# Tuning a helical minibinder against ApaG

The target is the protein ApaG from Deinococcus radiodurans, and the starting design is a 79-residue minibinder. All structures and binding effects described here are computed, not measured.

Target sequence: MTSSPDITVSVQVHHLPAQSTPQRQLFAYFITIENNTDDSWKLLSRHWTITSGDGQQFTVEGEGVVGEQPLLAPGAQYTYNSFVTVDALPGRMEGHYVMGDAWGQTAQVPIPPFRLDIAPESGERLLN

Starting design: SSKIKEIRKKANGYKDLLAKLVEEAKGSSAAYLRAQKIFFEGQAMLEAYMEEYPDDPEMQKFLEEQKNELLKILNKLPH

Modelled complex:
Amino acid sequence: MTSSPDITVSVQVHHLPAQSTPQRQLFAYFITIENNTDDSWKLLSRHWTITSGDGQQFTVEGEGVVGEQPLLAPGAQYTYNSFVTVDALPGRMEGHYVMGDAWGQTAQVPIPPFRLDIAPESGERLLN
Amino acid sequence: SSKIKEIRKKANGYKDLLAKLVEEAKGSSAAYLRAQKIFFEGQAMLEAYMEEYPDDPEMQKFLEEQKNELLKILNKLPH
């Protein structure tokens, strides 16, 4: 499908308890974007929906990521990390990037939705 | 309270620098990375004081407030 380039996004998420407070939980997320096409694609903009555990939603939109608009050559990958706080768990982030090629075509590249939560250890420990 | 005033002055330094770097980070990857480093340095300082005063509820509450303020500023880094 020419309107859906083979550009994939993966996410790793980590809770940072030492830097969190009871009122604000901090998460680091690492994003890898892989250009599996034969063309160069530039990351033009990002579009997020962030949902906190109490159901409040926020949208974030802006040019590029982390202060730049990377150009991904064919076969290249780009990795960055960022941080987010949530006041109530579990949180959720989802969205997409808008990518552009050299011919002026754009595409929305989905970001896999991910949760912002503290992974419990064994449920048995929580009951004991 | 003299210790709280001392710690507040240090924390304000981190907050002011972090806020500047967050604004610069909109167009600078270097500022973005530096903002992250300054945040973690500030949190580490506050965490160290929390360990130094484990049985002081007023100090614990104050330090937690300072950590929250740094967290609020960090969350202004572009997502």
């Amino acid at each position: 499908m020419t309107s859906s380039p083979d550009i994939t996004v993966s996410v790793q998420v980590h809770h940072l308890p030492a830097q969190s407070t009871p009122q604000r939980q901090l998460f680091a997320y690492f994003i890898t974007i892989e250009n599996n096409t034969d063309d160069s694609w530039k990351l033009l903009s990002r579009h997020w929906t962030i949902t906190s555990g109490d159901g409040q939603q926020f949208t974030v939109e802006g040019e590029g990521v982390v202060g730049e608009q990377p150009l991904l050559a064919p076969g290249a990958q780009y990795t960055y990390n960022s941080f987010v706080t949530v006041d109530a768990l579990p949180g959720r982030m989802e969205g997409h990037y808008v990518m552009g090629d050299a011919w002026g075509q754009t595409a929305q590249v989905p970001i896999p939705p991910f949760r912002l939560d503290i992974a419990p250890e064994s449920g048995e420990r929580l009951l004991n | 309270s003299s210790k709280i005033k001392e710690i507040r002055k240090k924390a304000n330094g981190y907050k002011d620098l972090l806020a500047k770097l967050v604004e610069e980070a909109k167009g600078s990857s270097a500022a973005y990375l530096r903002a992250q480093k300054i945040f973690f340095e500030g949190q580490a300082m506050l965490e160290a004081y929390m360990e130094e005063y484990p049985d002081d509820p007023e100090m614990q509450k104050f330090l937690e407030e300072q950590k929250n303020e740094l967290l609020k500023i960090l969350n202004k880094l572009p997502h």

The binder rests two helices on ApaG. Helix 2 lays F39 and F40 across target L16, Q19, L26 and F83. Helix 3 follows the target's S20 to Q23 loop and sets L71 and L74 against its strands. The binder's last residue, H79, sits among target I50, V60 and V84.

## Round 1: N68L

In helix 3, N68 hydrogen-bonds to target T21 and Q23. Replacing it with leucine is expected to reduce affinity, so the starting design stays. Leucine touches target Q23 and R24, but its side chain cannot form hydrogen bonds, a likely cost beside this polar loop.

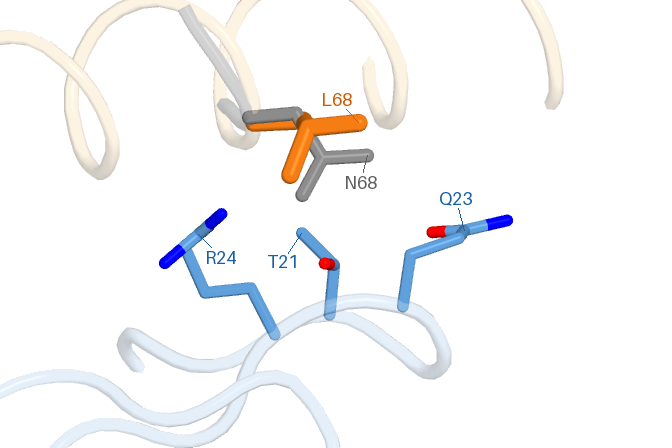
N68L beside target T21, Q23 and R24, with the old side chain gray, the new one orange and target residues blue. Here and below, any dashes link polar atoms that lie close in one sampled model; the description keeps to bonds found in a majority of the models.

## Round 2: K26E/G27T

Both binder loop residues only graze target G67. The pair is expected to enhance affinity slightly and is carried forward. E26 forms a salt bridge with target R46, while T27 remains marginal. Charge pairing is a plausible reason, though neither mutation is tested alone.

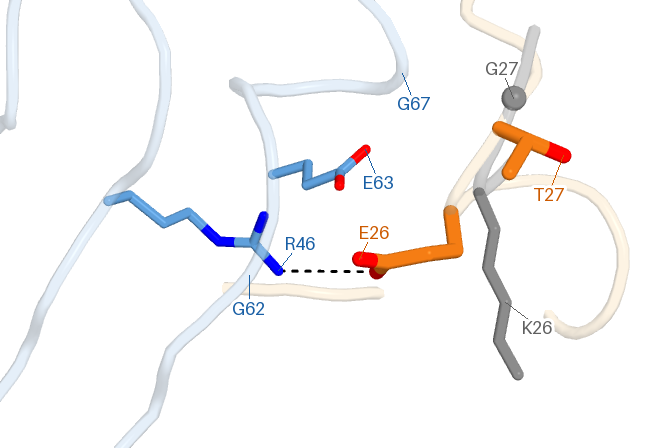
K26E/G27T with target R46, G62, E63 and G67.

## Round 3: K72W

K72 in helix 3 lies against target R24, putting two positive charges together. Tryptophan leaves predicted affinity about level and is not kept. It still touches R24 without the repulsion, suggesting that the like charges cost little.

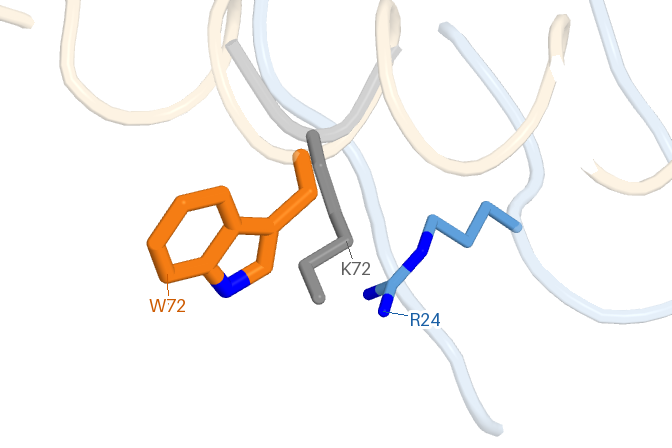
K72W beside target R24.

## Round 4: Y32W/H79Y

Y32 in helix 2 touches target V66 and hydrogen-bonds to S82. H79 supplements its nonpolar contacts with hydrogen bonds to target R46, W48 and F83. A large reduction in affinity is expected, and the pair is dropped. No reliable pose emerges; either larger ring might crowd its site.

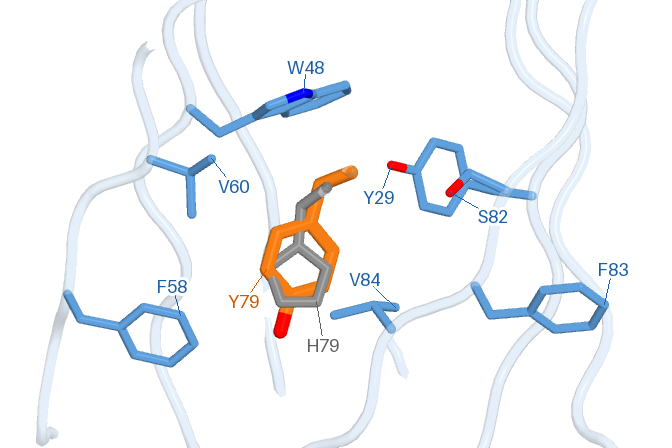
H79Y among target Y29, W48, F58, V60 and V84.

## Round 5: S28T/L74W

S28 in the binder loop brushes target V66 and G67, while L74 in helix 3 rests on target L26 and F83. These mutations are expected to reduce affinity sharply and are discarded. The binder's placement becomes uncertain. Tryptophan may be too bulky here, but its effect cannot be separated from the threonine's.

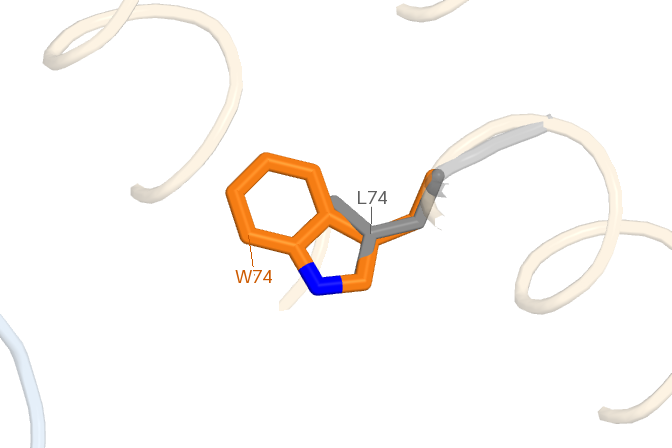
L74W, with the old binder laid onto the new pose.

## Round 6: H79W

The terminal histidine, lying against target I50, V60 and V84, now changes alone. Predicted affinity falls far below that of the best design so far, so histidine stays. Tryptophan reaches target F58 and M93 but loses V60 and the hydrogen bonds to W48 and F83. The larger ring probably cannot sit as histidine does.

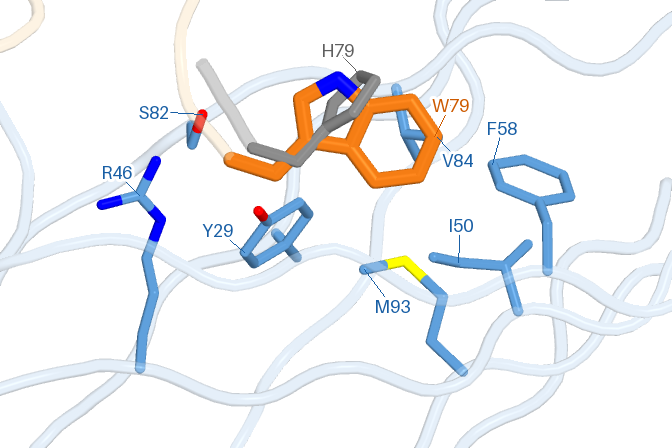
H79W among target R46, I50, F58, V84 and M93.

## Round 7: E47F/E64T

E47 in helix 2 scarcely reaches target A18, and E64 in helix 3 leans on target T21 and P22. Little change in affinity is expected, and neither mutation is kept. F47 finds no lasting partner, while T64 retains T21. Both positions appear peripheral.

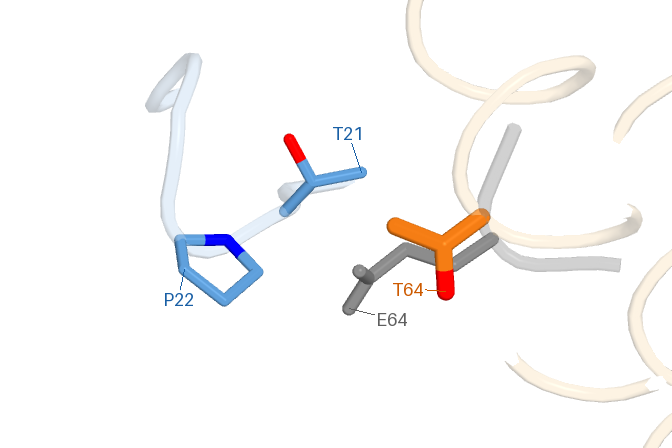
E64T beside target T21 and P22.

## Round 8: E64V/N68W

E64 contacts target T21 and P22, while N68 hydrogen-bonds to T21 and touches target R24. The pair is expected to reduce affinity greatly and is rejected. There is no trustworthy pose to inspect. Losing a polar group at binder position 68 would echo round 1, though valine may contribute.

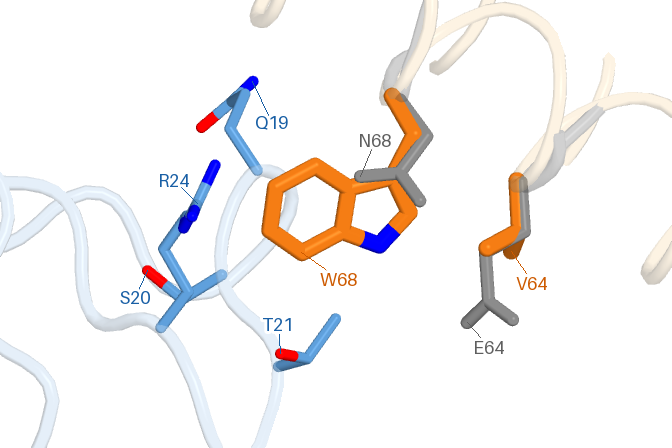
E64V/N68W near target Q19, S20, T21 and R24, with the old binder laid onto the new pose.

## Round 9: Q43M

Q43 in helix 2 lies against target Q19 and hydrogen-bonds to its backbone. Methionine is expected to enhance affinity, and it joins K26E/G27T in the best design so far. It keeps the Q19 contact without the bond, while binder P78 gains a backbone hydrogen bond to target S82. A flexible nonpolar chain may be cheaper to bury here than an amide, which must shed water.

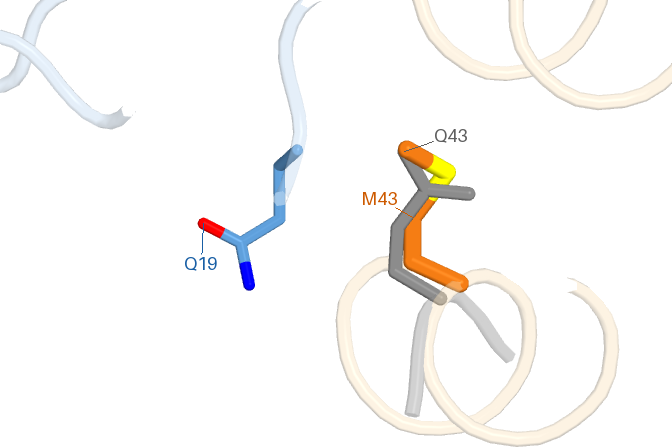
Q43M beside target Q19.

## Round 10: S29K/Y32F

In helix 2, S29 sits by target V66, hydrogen-bonding to its backbone, and Y32 touches V66 and bonds to target S82. Enhanced affinity is expected, and both mutations are carried forward. K29 forms a salt bridge with target E68, while F32 rests on V66 and S82. The new charge pair and retained ring packing seem to outweigh the lost hydrogen bonds.

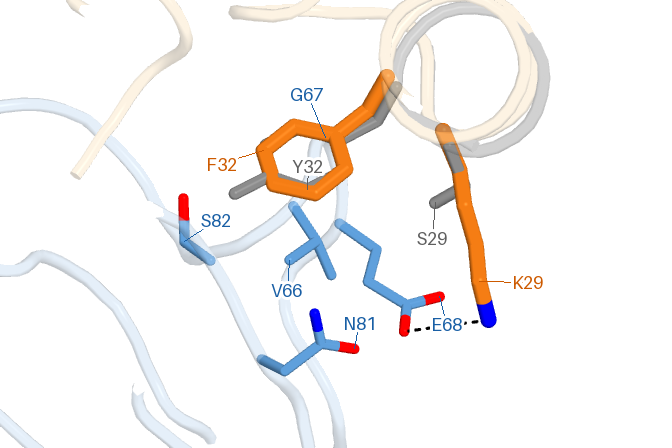
S29K/Y32F with target V66, G67, E68, N81 and S82.

## Round 11: E47Q/H79V

E47 skims target A18 and Q19, while H79 touches target I50, V60 and V84 and bonds to the F83 backbone. This variant is expected to reduce affinity and is set aside. Q47 has no stable contact. V79 meets target Y29, W48 and V60 but gives up I50, V84 and the F83 bond. Valine may be too short, although it is not tested alone.

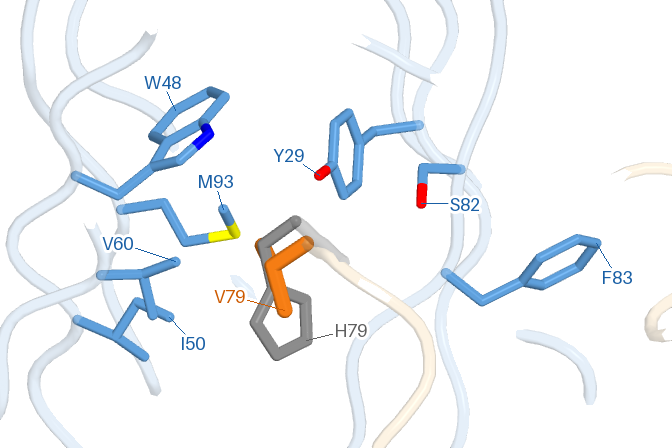
H79V among target Y29, W48, I50, V60 and F83.

## Round 12: T27Q

T27 in the binder loop makes only glancing contact with target G67. With glutamine, expected affinity is essentially unchanged, so threonine remains. The longer side chain engages G67 no further, which probably explains the indifference.

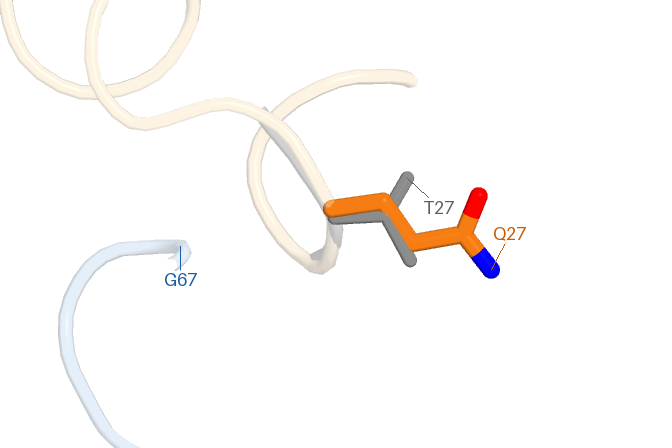
T27Q beside target G67.

## Round 13: E47N/L74V

E47 lies just within reach of target A18 and Q19, and L74 contacts target L26 and F83. The prediction is for similar affinity, and the pair is not adopted. N47 hydrogen-bonds to the A18 backbone, while V74 only brushes L26. Either the effects offset each other or both are small.

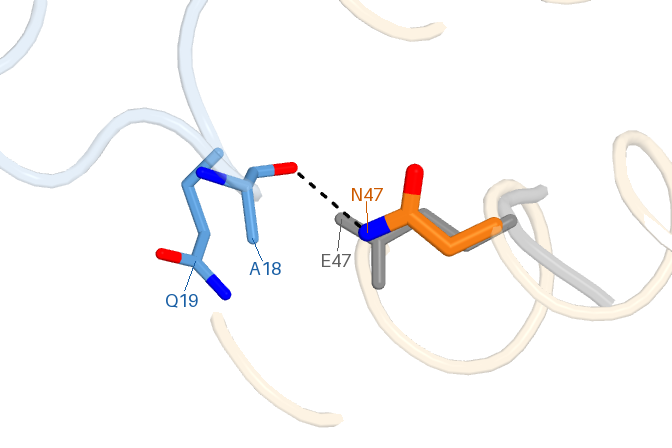
E47N beside target A18 and Q19.

## Round 14: Q36P/H79L

Q36 in helix 2 rests on target F83, and H79 bonds to that residue's backbone from its nonpolar site. Affinity is expected to hold steady, leaving the best design so far in place. P36 still touches F83, despite proline's tendency to disturb helices. L79 contacts target I50, V84 and M93, with its backbone bonded to R46 and W48. A medium-sized side chain may matter more here than histidine's particular chemistry.

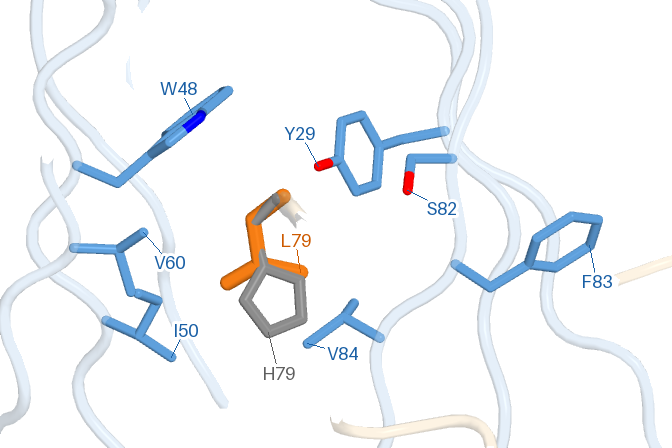
H79L among target W48, I50, V60, F83 and V84.

## Round 15: K29L

Binder K29 pairs with target E68. Leucine is expected to reduce affinity, so lysine stays. L29 touches target V66 instead, and the salt bridge disappears with no other contacts changing. This single mutation supports the inference that the charge pair matters.

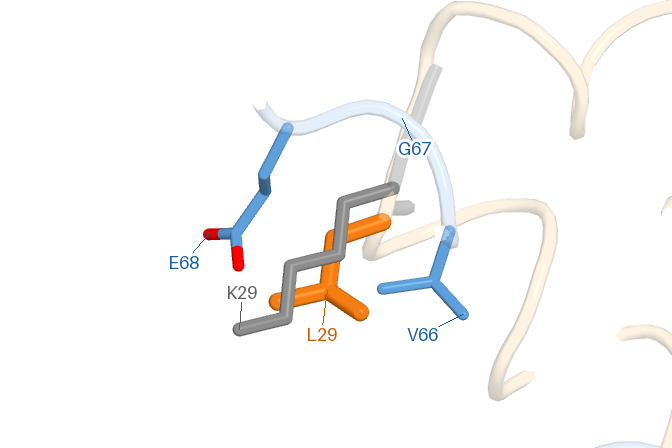
K29L with target V66, G67 and E68.

## Round 16: E64L/N68E

E64 lies on target T21 and P22, and N68 hydrogen-bonds to target T21 and Q23. Predicted affinity hardly moves, and neither mutation is retained. L64 makes little contact, while the new glutamate keeps the T21 bond and forms a salt bridge with target R24. Preserving that bond may explain why glutamate is tolerated where leucine is not.

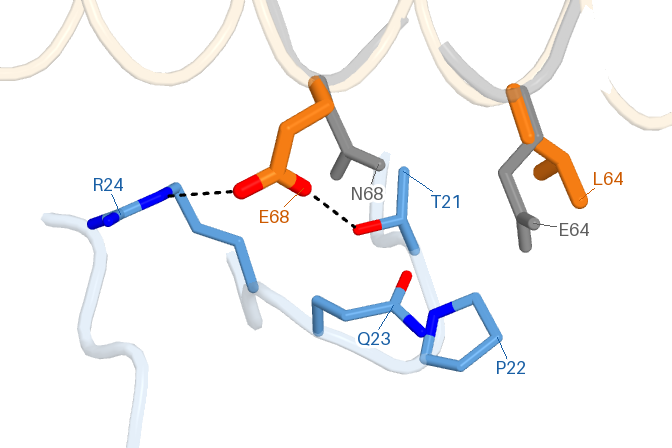
E64L/N68E with target T21, P22, Q23 and R24.

## Round 17: E47N

E47, at the fringe of target A18 and Q19, now changes alone. No appreciable shift in affinity is expected, so glutamate stays. Asparagine again bonds to the A18 backbone, perhaps merely replacing a bond to water. This suggests that L74V also costs little in round 13.

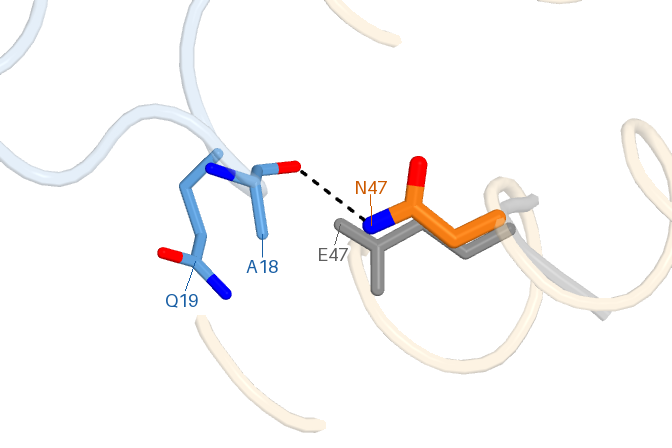
E47N with target A18 and Q19.

## Round 18: E47N/K72I

E47 grazes target A18 and Q19, and K72 adjoins the positive target R24. The pair is expected to leave affinity much the same and is not kept. N47 makes its A18 bond, and I72 rests against R24. As in round 3, removing the like charge appears to offer little.

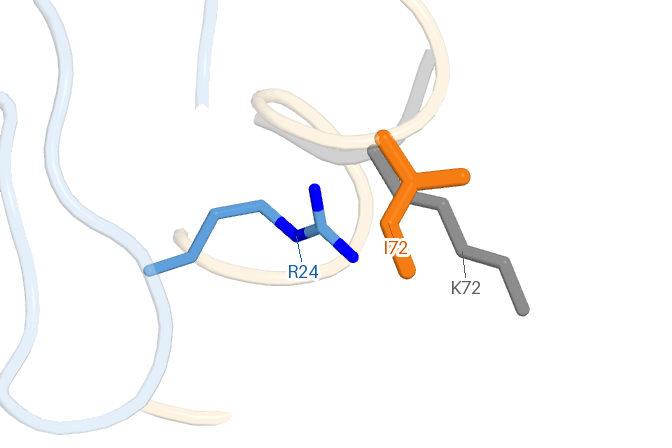
K72I beside target R24.

## The final design and what ApaG wants

The best design overall comes from round 10 and carries K26E/G27T/S29K/Y32F/Q43M. Together these mutations are expected to enhance affinity greatly over the start, and the interface is modelled with confidence.

Final design: SSKIKEIRKKANGYKDLLAKLVEEAETSKAAFLRAQKIFFEGMAMLEAYMEEYPDDPEMQKFLEEQKNELLKILNKLPH

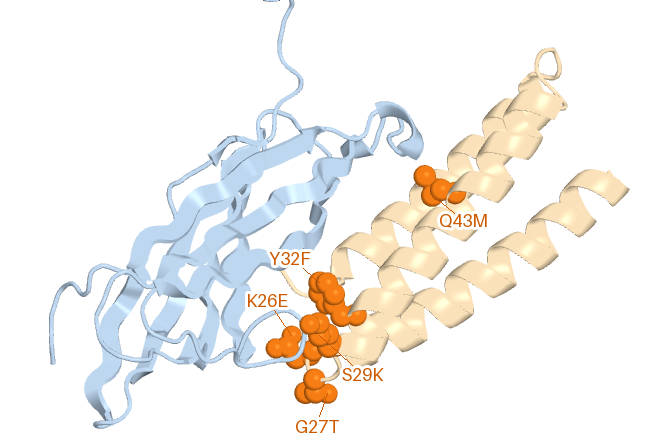
The final complex, with the target pale blue, the binder pale orange and side chains that differ from the start as orange spheres.

The predictions favor a largely nonpolar binder face flanked by complementary charges. F32, F39, F40, L71 and L74 cover target L16, L26, V66 and F83, and methionine is preferred to glutamine at binder position 43, against target Q19. A positive side chain at binder position 29 suits target E68, and, less certainly, a negative one at 26 suits target R46.

Along helix 3, the predictions favor a polar residue at 68 that can hydrogen-bond to target T21. Binder K67 and N75 add bonds to target A18 and T85, though like F39, F40 and L71 they are never varied. Position 79 does best with a medium-sized side chain, histidine or apparently leucine.

The changes to avoid in the binder are tryptophan at 79 and leucine at 29 or 68. Tryptophan at 32, 68 or 74 and tyrosine or valine at 79 are also suspect, but only from paired mutations. Positions 27, 47, 64 and 72 accept varied side chains with little predicted gain.